Interviewer: The target is the HTH-type transcriptional regulator immR from Pseudomonadota.

Target sequence: MNINHEEINRRIGRAIAQYRQQSGLTQEQVAEKLQIGNEAVSRMERGLIMPNVVRLLELAEIFDCTAAELLAESSPRLFDKTHHVHTAIASLAENDRQLMLHFLERFAHRLQQA

Starting minibinder: SKRIDFLLKQVEKDKSVRKKLKIFLHVLILYIEGEKLSPEELSEEFDEIDNMSPEELVKKLKRLLASAKFKNPDEFLDEFVDMVKEHVKRQQ

The two are predicted to dock like this:
């Protein structure tokens, strides 16, 4: 397997930015939670530095997701394309999430019958 | 139509309804274009949706339902509207 570190860094950085935005957080708020400088968050989101495993776990906790979900954008797999929907659903309040999941299950079922 | 007017009103006044519509639009884009677009291209589509006004979101919904190979696009719209009606009912 041949891994392009620059491409992976850019994809992880994009995922971090998207999860941060979906969590309603600014770069400054994330930097404060991680106890690092604001520029370090900006550099991670631009793909200029690679977060280590501990950093990924901290970010996942801040965004209320898993490290695997953050890494999914870095892999060109079918599942990487669906994580944005999963993250958005996870960000809903419990009652809203239950309504949305019920609707999406019926939508998916109807698509299979078409 | 009355369904579209109702939906637009709810999307305008209720951020939770707006968020649900954005999620449904993401799902529609994945269904229609997911195999054809790269992750970067999908991310650009999702970013565009996140920045849309309520009127733009409802217009996008109508366009996506009309453009896909759905035999009964009104049924999908009706089901989404029914979910929004249930959301409104639970708030009362």
């Amino acid at each position: 397997m041949n891994i392009n570190h620059e491409e992976i860094n850019r994809r992880i950085g994009r995922a971090i930015a998207q999860y941060r935005q979906q969590s309603g957080l600014t770069q400054e708020q994330v930097a404060e939670k991680l106890q690092i400088g604001n520029e370090a968050v900006s550099r991670m989101e631009r793909g200029l530095i690679m977060p280590n495993v501990v950093r990924l776990l901290e970010l996942a906790e801040i965004f209320d997701c898993t490290a695997a979900e953050l890494l999914a954008e870095s892999s060109p797999r079918l599942f990487d394309k669906t994580h944005h929907v999963h993250t958005a659903i996870a960000s809903l309040a419990e009652n809203d999430r239950q309504l949305m999941l019920h609707f999406l299950e019926r939508f998916a079922h109807r698509l299979q019958q078409a | 139509s009355k369904r579209i007017d109702f939906l637009l009103k709810q999307v305008e006044k209720d951020k939770s309804v707006r968020k649900k519509l954005k999620i449904f639009l993401h799902v529609l884009i994945l269904y229609i274009e997911g195999e054809k677009l790269s992750p970067e291209e999908l991310s650009e589509e999702f970013d565009e949706i996140d920045n849309m006004s309520p009127e733009e979101l409802v217009k996008k919904l109508k366009r996506l339902l009309a453009s896909a190979k759905f035999k009964n696009p009104d049924e999908f719209l009706d089901e989404f509207v029914d979910m929004v009606k249930e959301h409104v009912k639970r708030q009362q």

Designer: Every structure and outcome here comes from computation, not from measurement.

Interviewer: The first step changes the binder's lysine 20 to arginine and leucine 30 to tryptophan. What happens?

Designer: It ranks far lower, with no reliable pose. Lys20 forms a salt bridge with target Asp96, and Leu30 lies against target Lys81, Thr82 and Val85. Tryptophan may be too bulky there, but either mutation could be responsible.

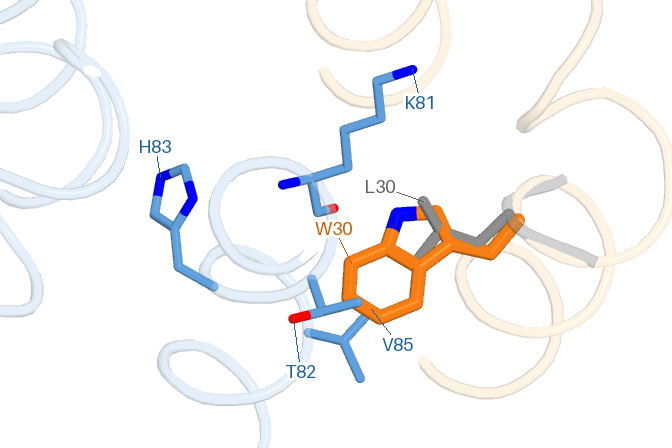
Leucine 30 to tryptophan, overlaid on the earlier pose, with the old side chain gray, the new orange, and target residues including Lys81 and Val85 blue. In every panel, a dashed line is a polar contact in that particular model; the text follows the consensus of the predictions, so the two can differ.

Interviewer: What about valine 27 to proline with leucine 42 to phenylalanine?

Designer: Again far lower, and the pose is uncertain. Val27 meets target Val85, Leu104 and Phe107, while Leu42 meets target Lys81. Proline lacks a backbone amide hydrogen and may disrupt the binder's helix 2.

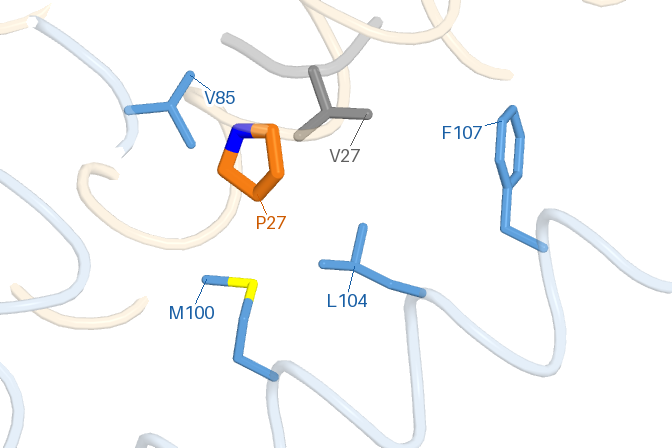
Valine 27 to proline, near target Val85, Leu104 and Phe107.

Interviewer: And lysine 19 to tyrosine with phenylalanine 24 to tyrosine?

Designer: They rank about level, so the starting design remains the current lead. Both tyrosines preserve their positions' contacts. Tyr19 adds target Ala88, while binder Arg90 leaves target Leu99.

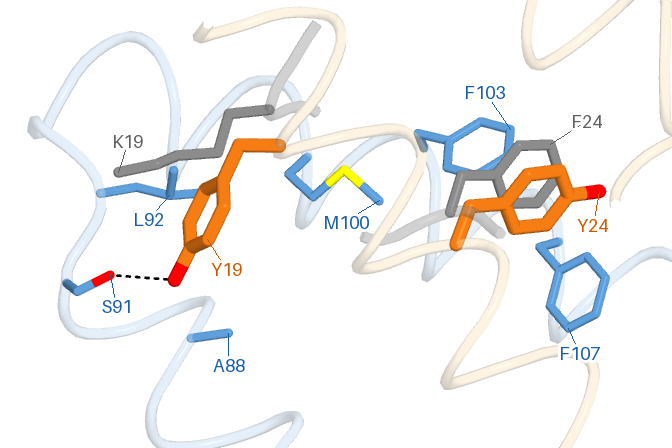
Lysine 19 and phenylalanine 24 to tyrosine, with target Ala88, Ser91, Phe103 and Phe107.

Interviewer: Phenylalanine 24 to arginine, leucine 28 to phenylalanine and glutamate 75 to asparagine?

Designer: This ranks far lower and cannot be placed reliably. Phe24 and Leu28 cover target Phe107, and Glu75 pairs with target Arg110. Putting a charge on that nonpolar patch is one plausible cause.

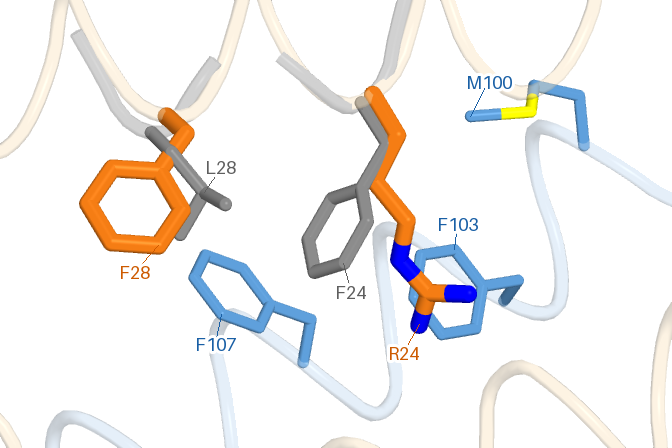
Phenylalanine 24 to arginine and leucine 28 to phenylalanine, overlaid on the earlier pose beside target Phe103 and Phe107.

Interviewer: How does phenylalanine 46 to tyrosine fare?

Designer: It ranks higher and becomes the current lead. The ring, on helix 3, still rests against target His84, and the residue gains a hydrogen bond to the backbone of target Lys81. The hydroxyl probably adds an anchor without sacrificing packing.

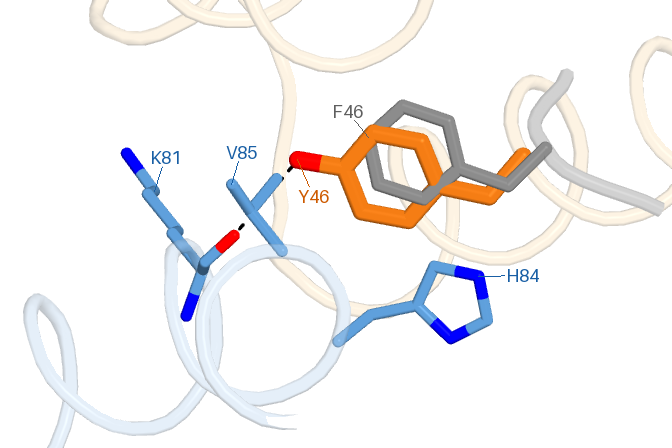
Phenylalanine 46 to tyrosine, beside target Lys81 and His84.

Interviewer: Next, lysine 20 to methionine, phenylalanine 76 to aspartate and glutamine 91 to asparagine?

Designer: Together they rank higher, and all are kept. Met20 gives up the salt bridge to target Asp96 but adds target Leu92 to its packing. Asp76, on helix 5, loses target Leu111 and takes over from Glu75 in pairing with target Arg110. Asn91 only grazes the target. Better nonpolar fit or the new charge pair could explain the gain.

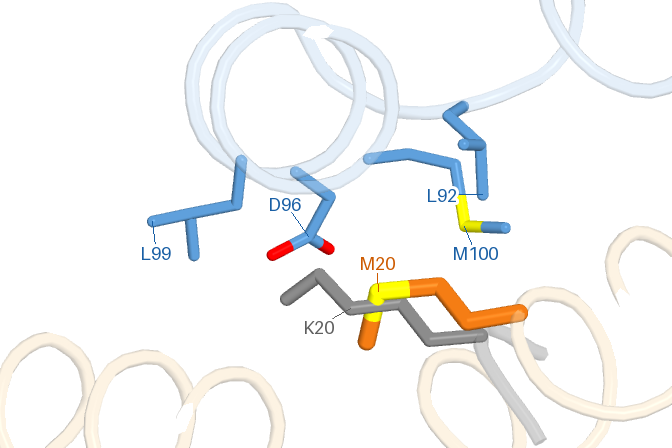
Lysine 20 to methionine, among target Leu92, Asp96 and Met100.

Interviewer: Histidine 26 to tyrosine and asparagine 72 to arginine?

Designer: The pair ranks higher, giving a new current lead. His26 only brushes target Val85, whereas Tyr26 lies across target His84, Val85 and Ala88 and hydrogen bonds to that histidine. Loop position 72, previously without a steady partner, now rests on target Arg110 and hydrogen bonds to target Gln113. Both may benefit from longer reach.

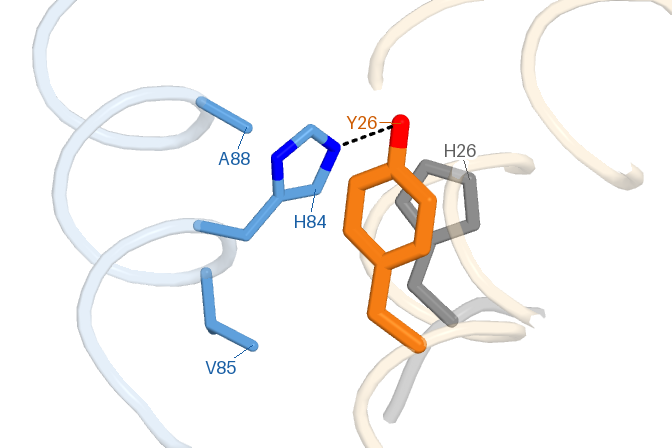
Histidine 26 to tyrosine, with target His84, Val85 and Ala88.

Interviewer: What of isoleucine 23 to serine, arginine 72 to alanine and glutamate 86 to isoleucine?

Designer: That ranks lower. Ile23 nestles among target Ala88, Ile89, Leu92 and Met100, which the small, polar serine hardly reaches. Ala72 loses the arginine's contacts, while Ile86 keeps target Leu99. Either shortened side chain could be costly.

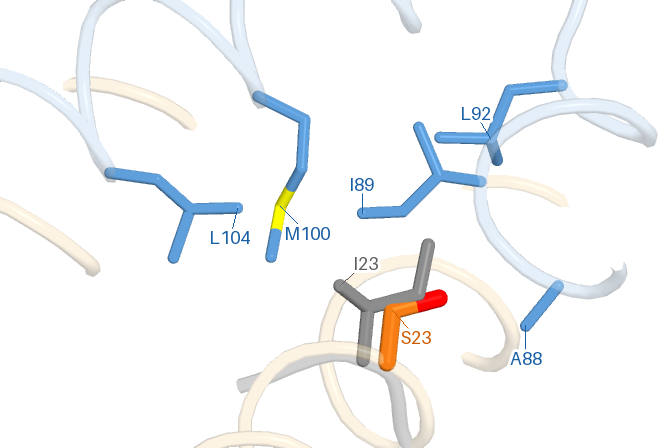
Isoleucine 23 to serine, among target Ala88, Ile89, Leu92 and Met100.

Interviewer: Suppose aspartate 50, aspartate 76 and histidine 87 all change to asparagine?

Designer: The design ranks lower. Neutral Asn76 cannot keep the salt bridge to target Arg110, and binder positions 50 and 26 both lose hydrogen bonds to target His84. Asn87 retains the bond to target Asp96, so it seems less implicated.

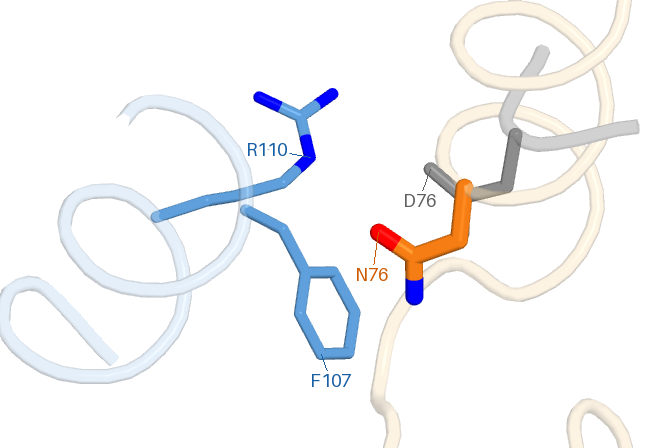
Aspartate 76 to asparagine, beside target Phe107 and Arg110.

Interviewer: Isoleucine 23 to methionine, glutamate 40 to aspartate and lysine 71 to arginine?

Designer: These rank far lower. Met23 loses target Leu92, position 40 still has no steady partner, and Arg71 keeps target Ala114. Isoleucine's branched shape may matter, but such modest changes hardly explain the drop.

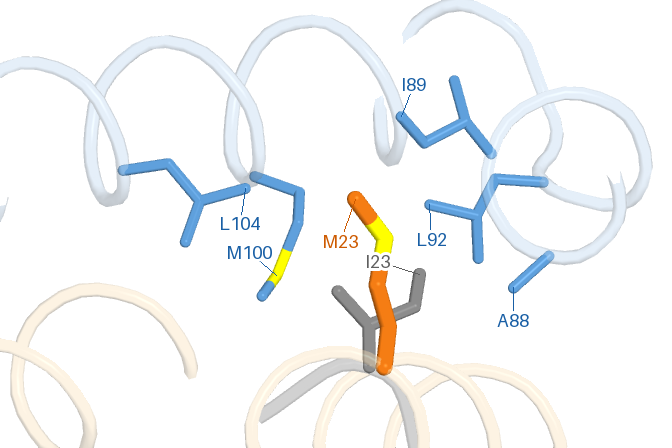
Isoleucine 23 to methionine, near target Ile89, Leu92 and Met100.

Interviewer: And lysine 36 to glutamate with glutamate 79 to leucine?

Designer: The ranking is essentially unchanged, so the current lead stays. Position 36 makes no steady contact. Leu79 forfeits salt bridges to target Arg106 and Arg110 but packs against target Phe103, Arg106 and Phe107. Binder Glu75 pairs with target Arg110 again, perhaps compensating.

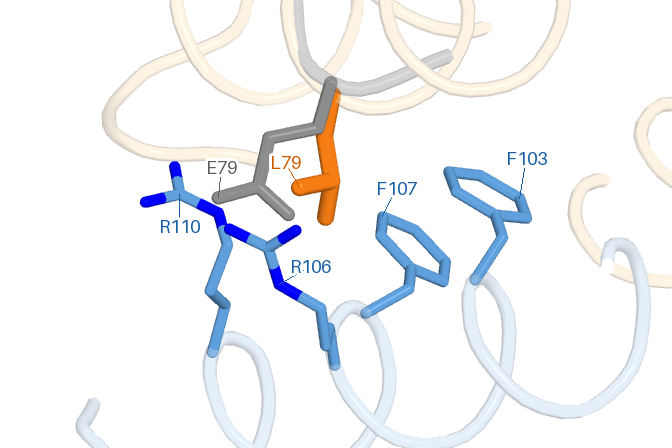
Glutamate 79 to leucine, with the old binder overlaid on the new pose near target Phe103, Arg106 and Arg110.

Interviewer: Serine 16 to glycine, methionine 20 to lysine and phenylalanine 70 to asparagine?

Designer: This step ranks far lower. Gly16 loses the hydrogen bond to target Asp96, and Asn70, in the loop, loses target Phe107. Lys20 regains its salt bridge but leaves target Leu92. The restored charge pair apparently cannot offset those losses.

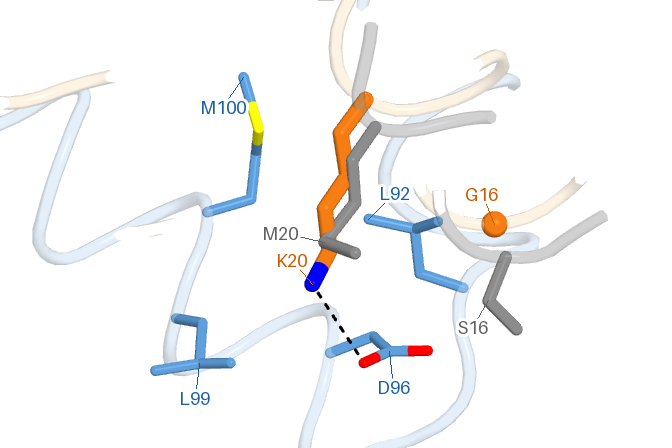
Methionine 20 to lysine and serine 16 to glycine, by target Leu92 and Asp96.

Interviewer: How about methionine 20 to valine, phenylalanine 70 to alanine and glutamate 75 to tyrosine?

Designer: Far lower too. Val20 trades target Leu92 for Leu99 and Phe103, Ala70 reaches neither target Phe107 nor Leu111, and Tyr75 stays on target Arg110. Hydrogen bonds to target His84 also vanish, suggesting a wider shift.

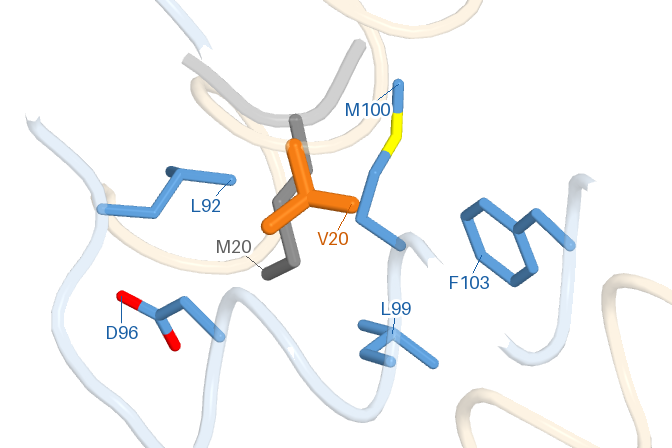
Methionine 20 to valine, with target Leu92, Leu99 and Phe103.

Interviewer: Leucine 30 to proline, glutamate 75 to arginine and glutamate 79 to asparagine?

Designer: The result ranks far lower. Asn79 loses its salt bridges, and Arg75 brings a positive charge beside target Arg110, probably repelling it. Leu30 has little contact by now, but proline may distort helix 2, and nearby binder Leu37 loses its backbone hydrogen bond to target Lys81.

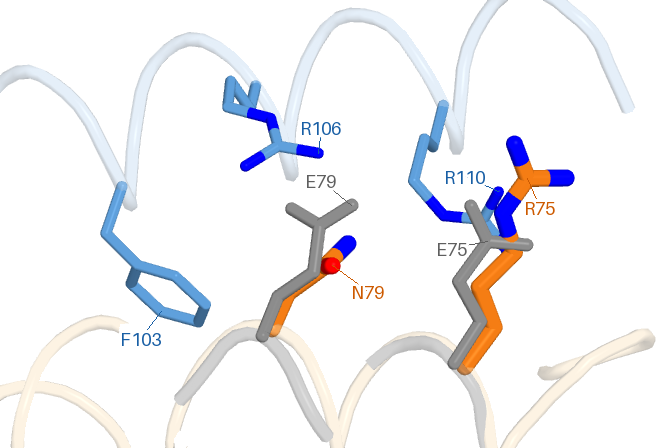
Glutamate 79 to asparagine and glutamate 75 to arginine, near target Arg106 and Arg110.

Interviewer: Methionine 20 to phenylalanine, tyrosine 26 to glutamine and phenylalanine 70 to isoleucine?

Designer: They rank far lower. Phe20 and Ile70 retain the old partners. Gln26 still hydrogen bonds to target His84 but lacks the ring's packing. Elsewhere, Phe24 leaves target Phe107 and Tyr46 loses its bond to target Lys81, so the cost may be spread out.

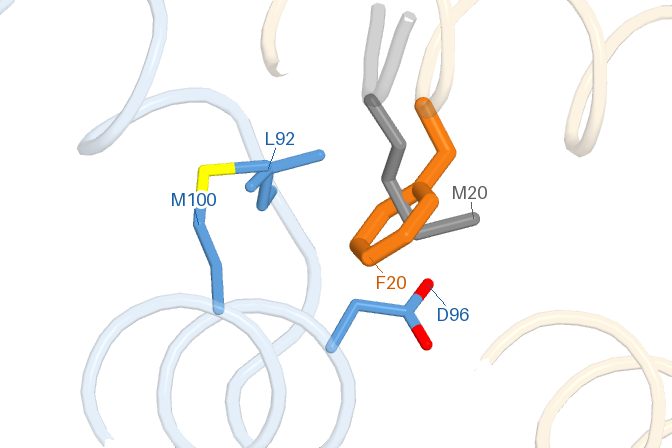
Methionine 20 to phenylalanine, beside target Leu92, Asp96 and Met100.

Interviewer: What does phenylalanine 70 to methionine do?

Designer: It ranks about the same and is not adopted. Met70 keeps target Phe107 while losing target Leu111, suggesting that a flexible nonpolar chain can stand in for the ring.

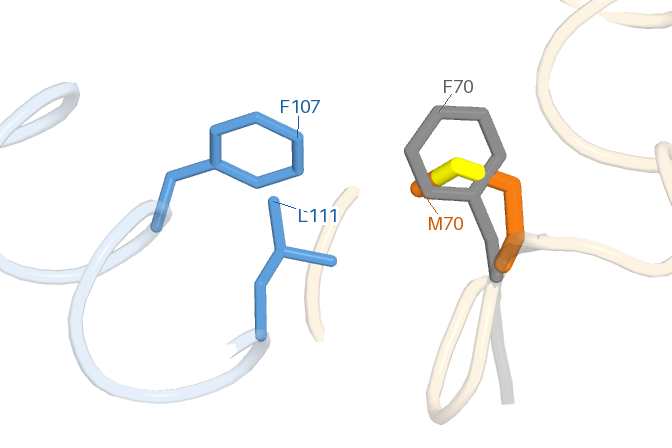
Phenylalanine 70 to methionine, with target Phe107 and Leu111.

Interviewer: Isoleucine 23 to methionine, now with glutamate 35 to alanine and histidine 87 to phenylalanine?

Designer: That combination ranks far lower. Met23 keeps isoleucine's partners, but binder Met20 loses target Leu92. Phe87 cannot hydrogen bond to target Asp96, and Ala35 loses only a glancing contact. Met23 is again a suspect, though never tested alone.

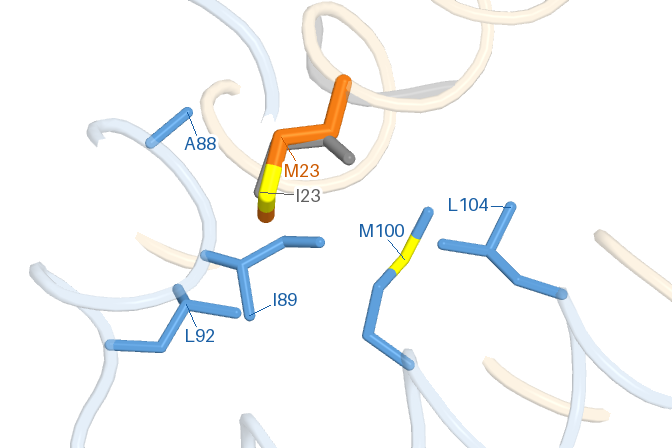
Isoleucine 23 to methionine, among target Ala88, Ile89, Leu92 and Met100.

Interviewer: And methionine 20 to threonine?

Designer: On its own, it ranks far lower. No trustworthy pose emerges to show why. A short, polar, branched side chain plausibly cannot span target Leu92, Asp96 and Met100 as methionine does.

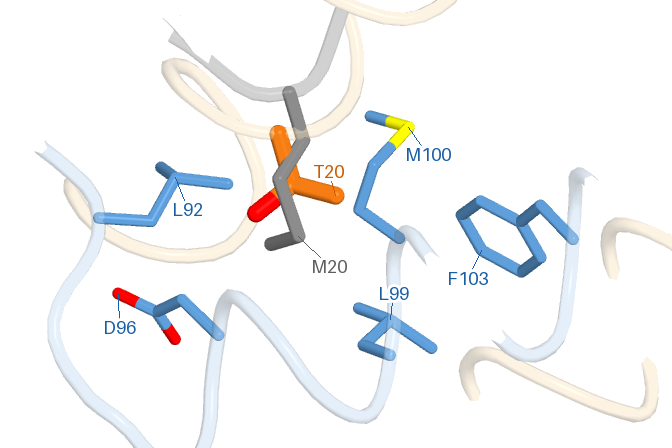
Methionine 20 to threonine, near target Leu92, Asp96 and Met100.

Interviewer: Isoleucine 4 to tyrosine with glutamate 79 to leucine?

Designer: It ranks about even with the current lead, and neither mutation is kept. Position 4, on helix 1, has no steady target contact. Leu79 again packs without salt bridges while Glu75 pairs with target Arg110, which fits the idea of compensation.

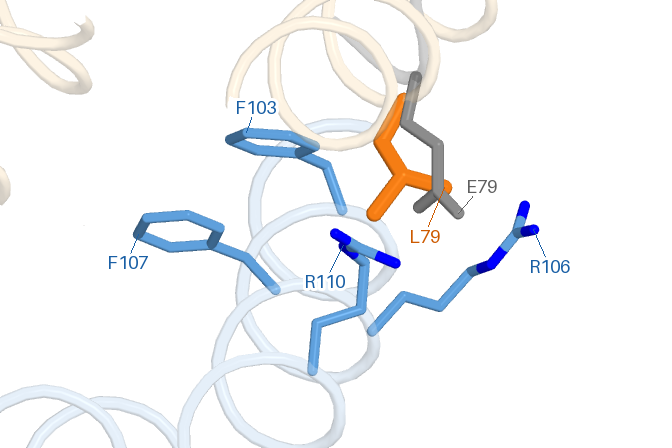
Glutamate 79 to leucine, with the old binder overlaid on the new pose beside target Arg106 and Arg110.

Interviewer: Which design comes out best?

Designer: The one from step seven, which ranks far higher than the start and has a confidently predicted interface. It carries Met20, Tyr26, Tyr46, Arg72, Asp76 and Asn91.

Its sequence: SKRIDFLLKQVEKDKSVRKMLKIFLYVLILYIEGEKLSPEELSEEYDEIDNMSPEELVKKLKRLLASAKFKRPDEDLDEFVDMVKEHVKRNQ

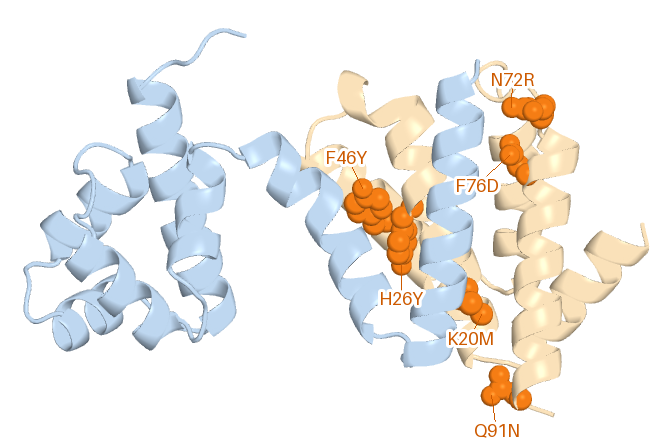
The whole final complex, with the target pale blue, the binder pale orange and side chains that differ from the start as orange spheres.

Interviewer: So what does this target want from a binder?

Designer: The predictions favor a nonpolar face on helix 2, with Met20 and Ile23 against target Leu92 and Met100, and Phe24, Val27 and Leu28 around target Phe107. Binder position 70 accepts phenylalanine or methionine. Near target His84 they favor tyrosines at 26 and 46, which both pack and hydrogen bond, though only Tyr46's benefit is isolated.

They also favor acidic side chains facing target Arg110, especially Asp76, with leucine tolerated at 79. The best design keeps hydrogen bonds from Ser16 and His87 to target Asp96, and from Arg72 to target Gln113.

The predictions disfavor threonine at 20. Judging from combined mutations, they also argue against proline in helix 2, replacing Ile23, a charge at 24, small side chains at 70 and a positive charge at 75.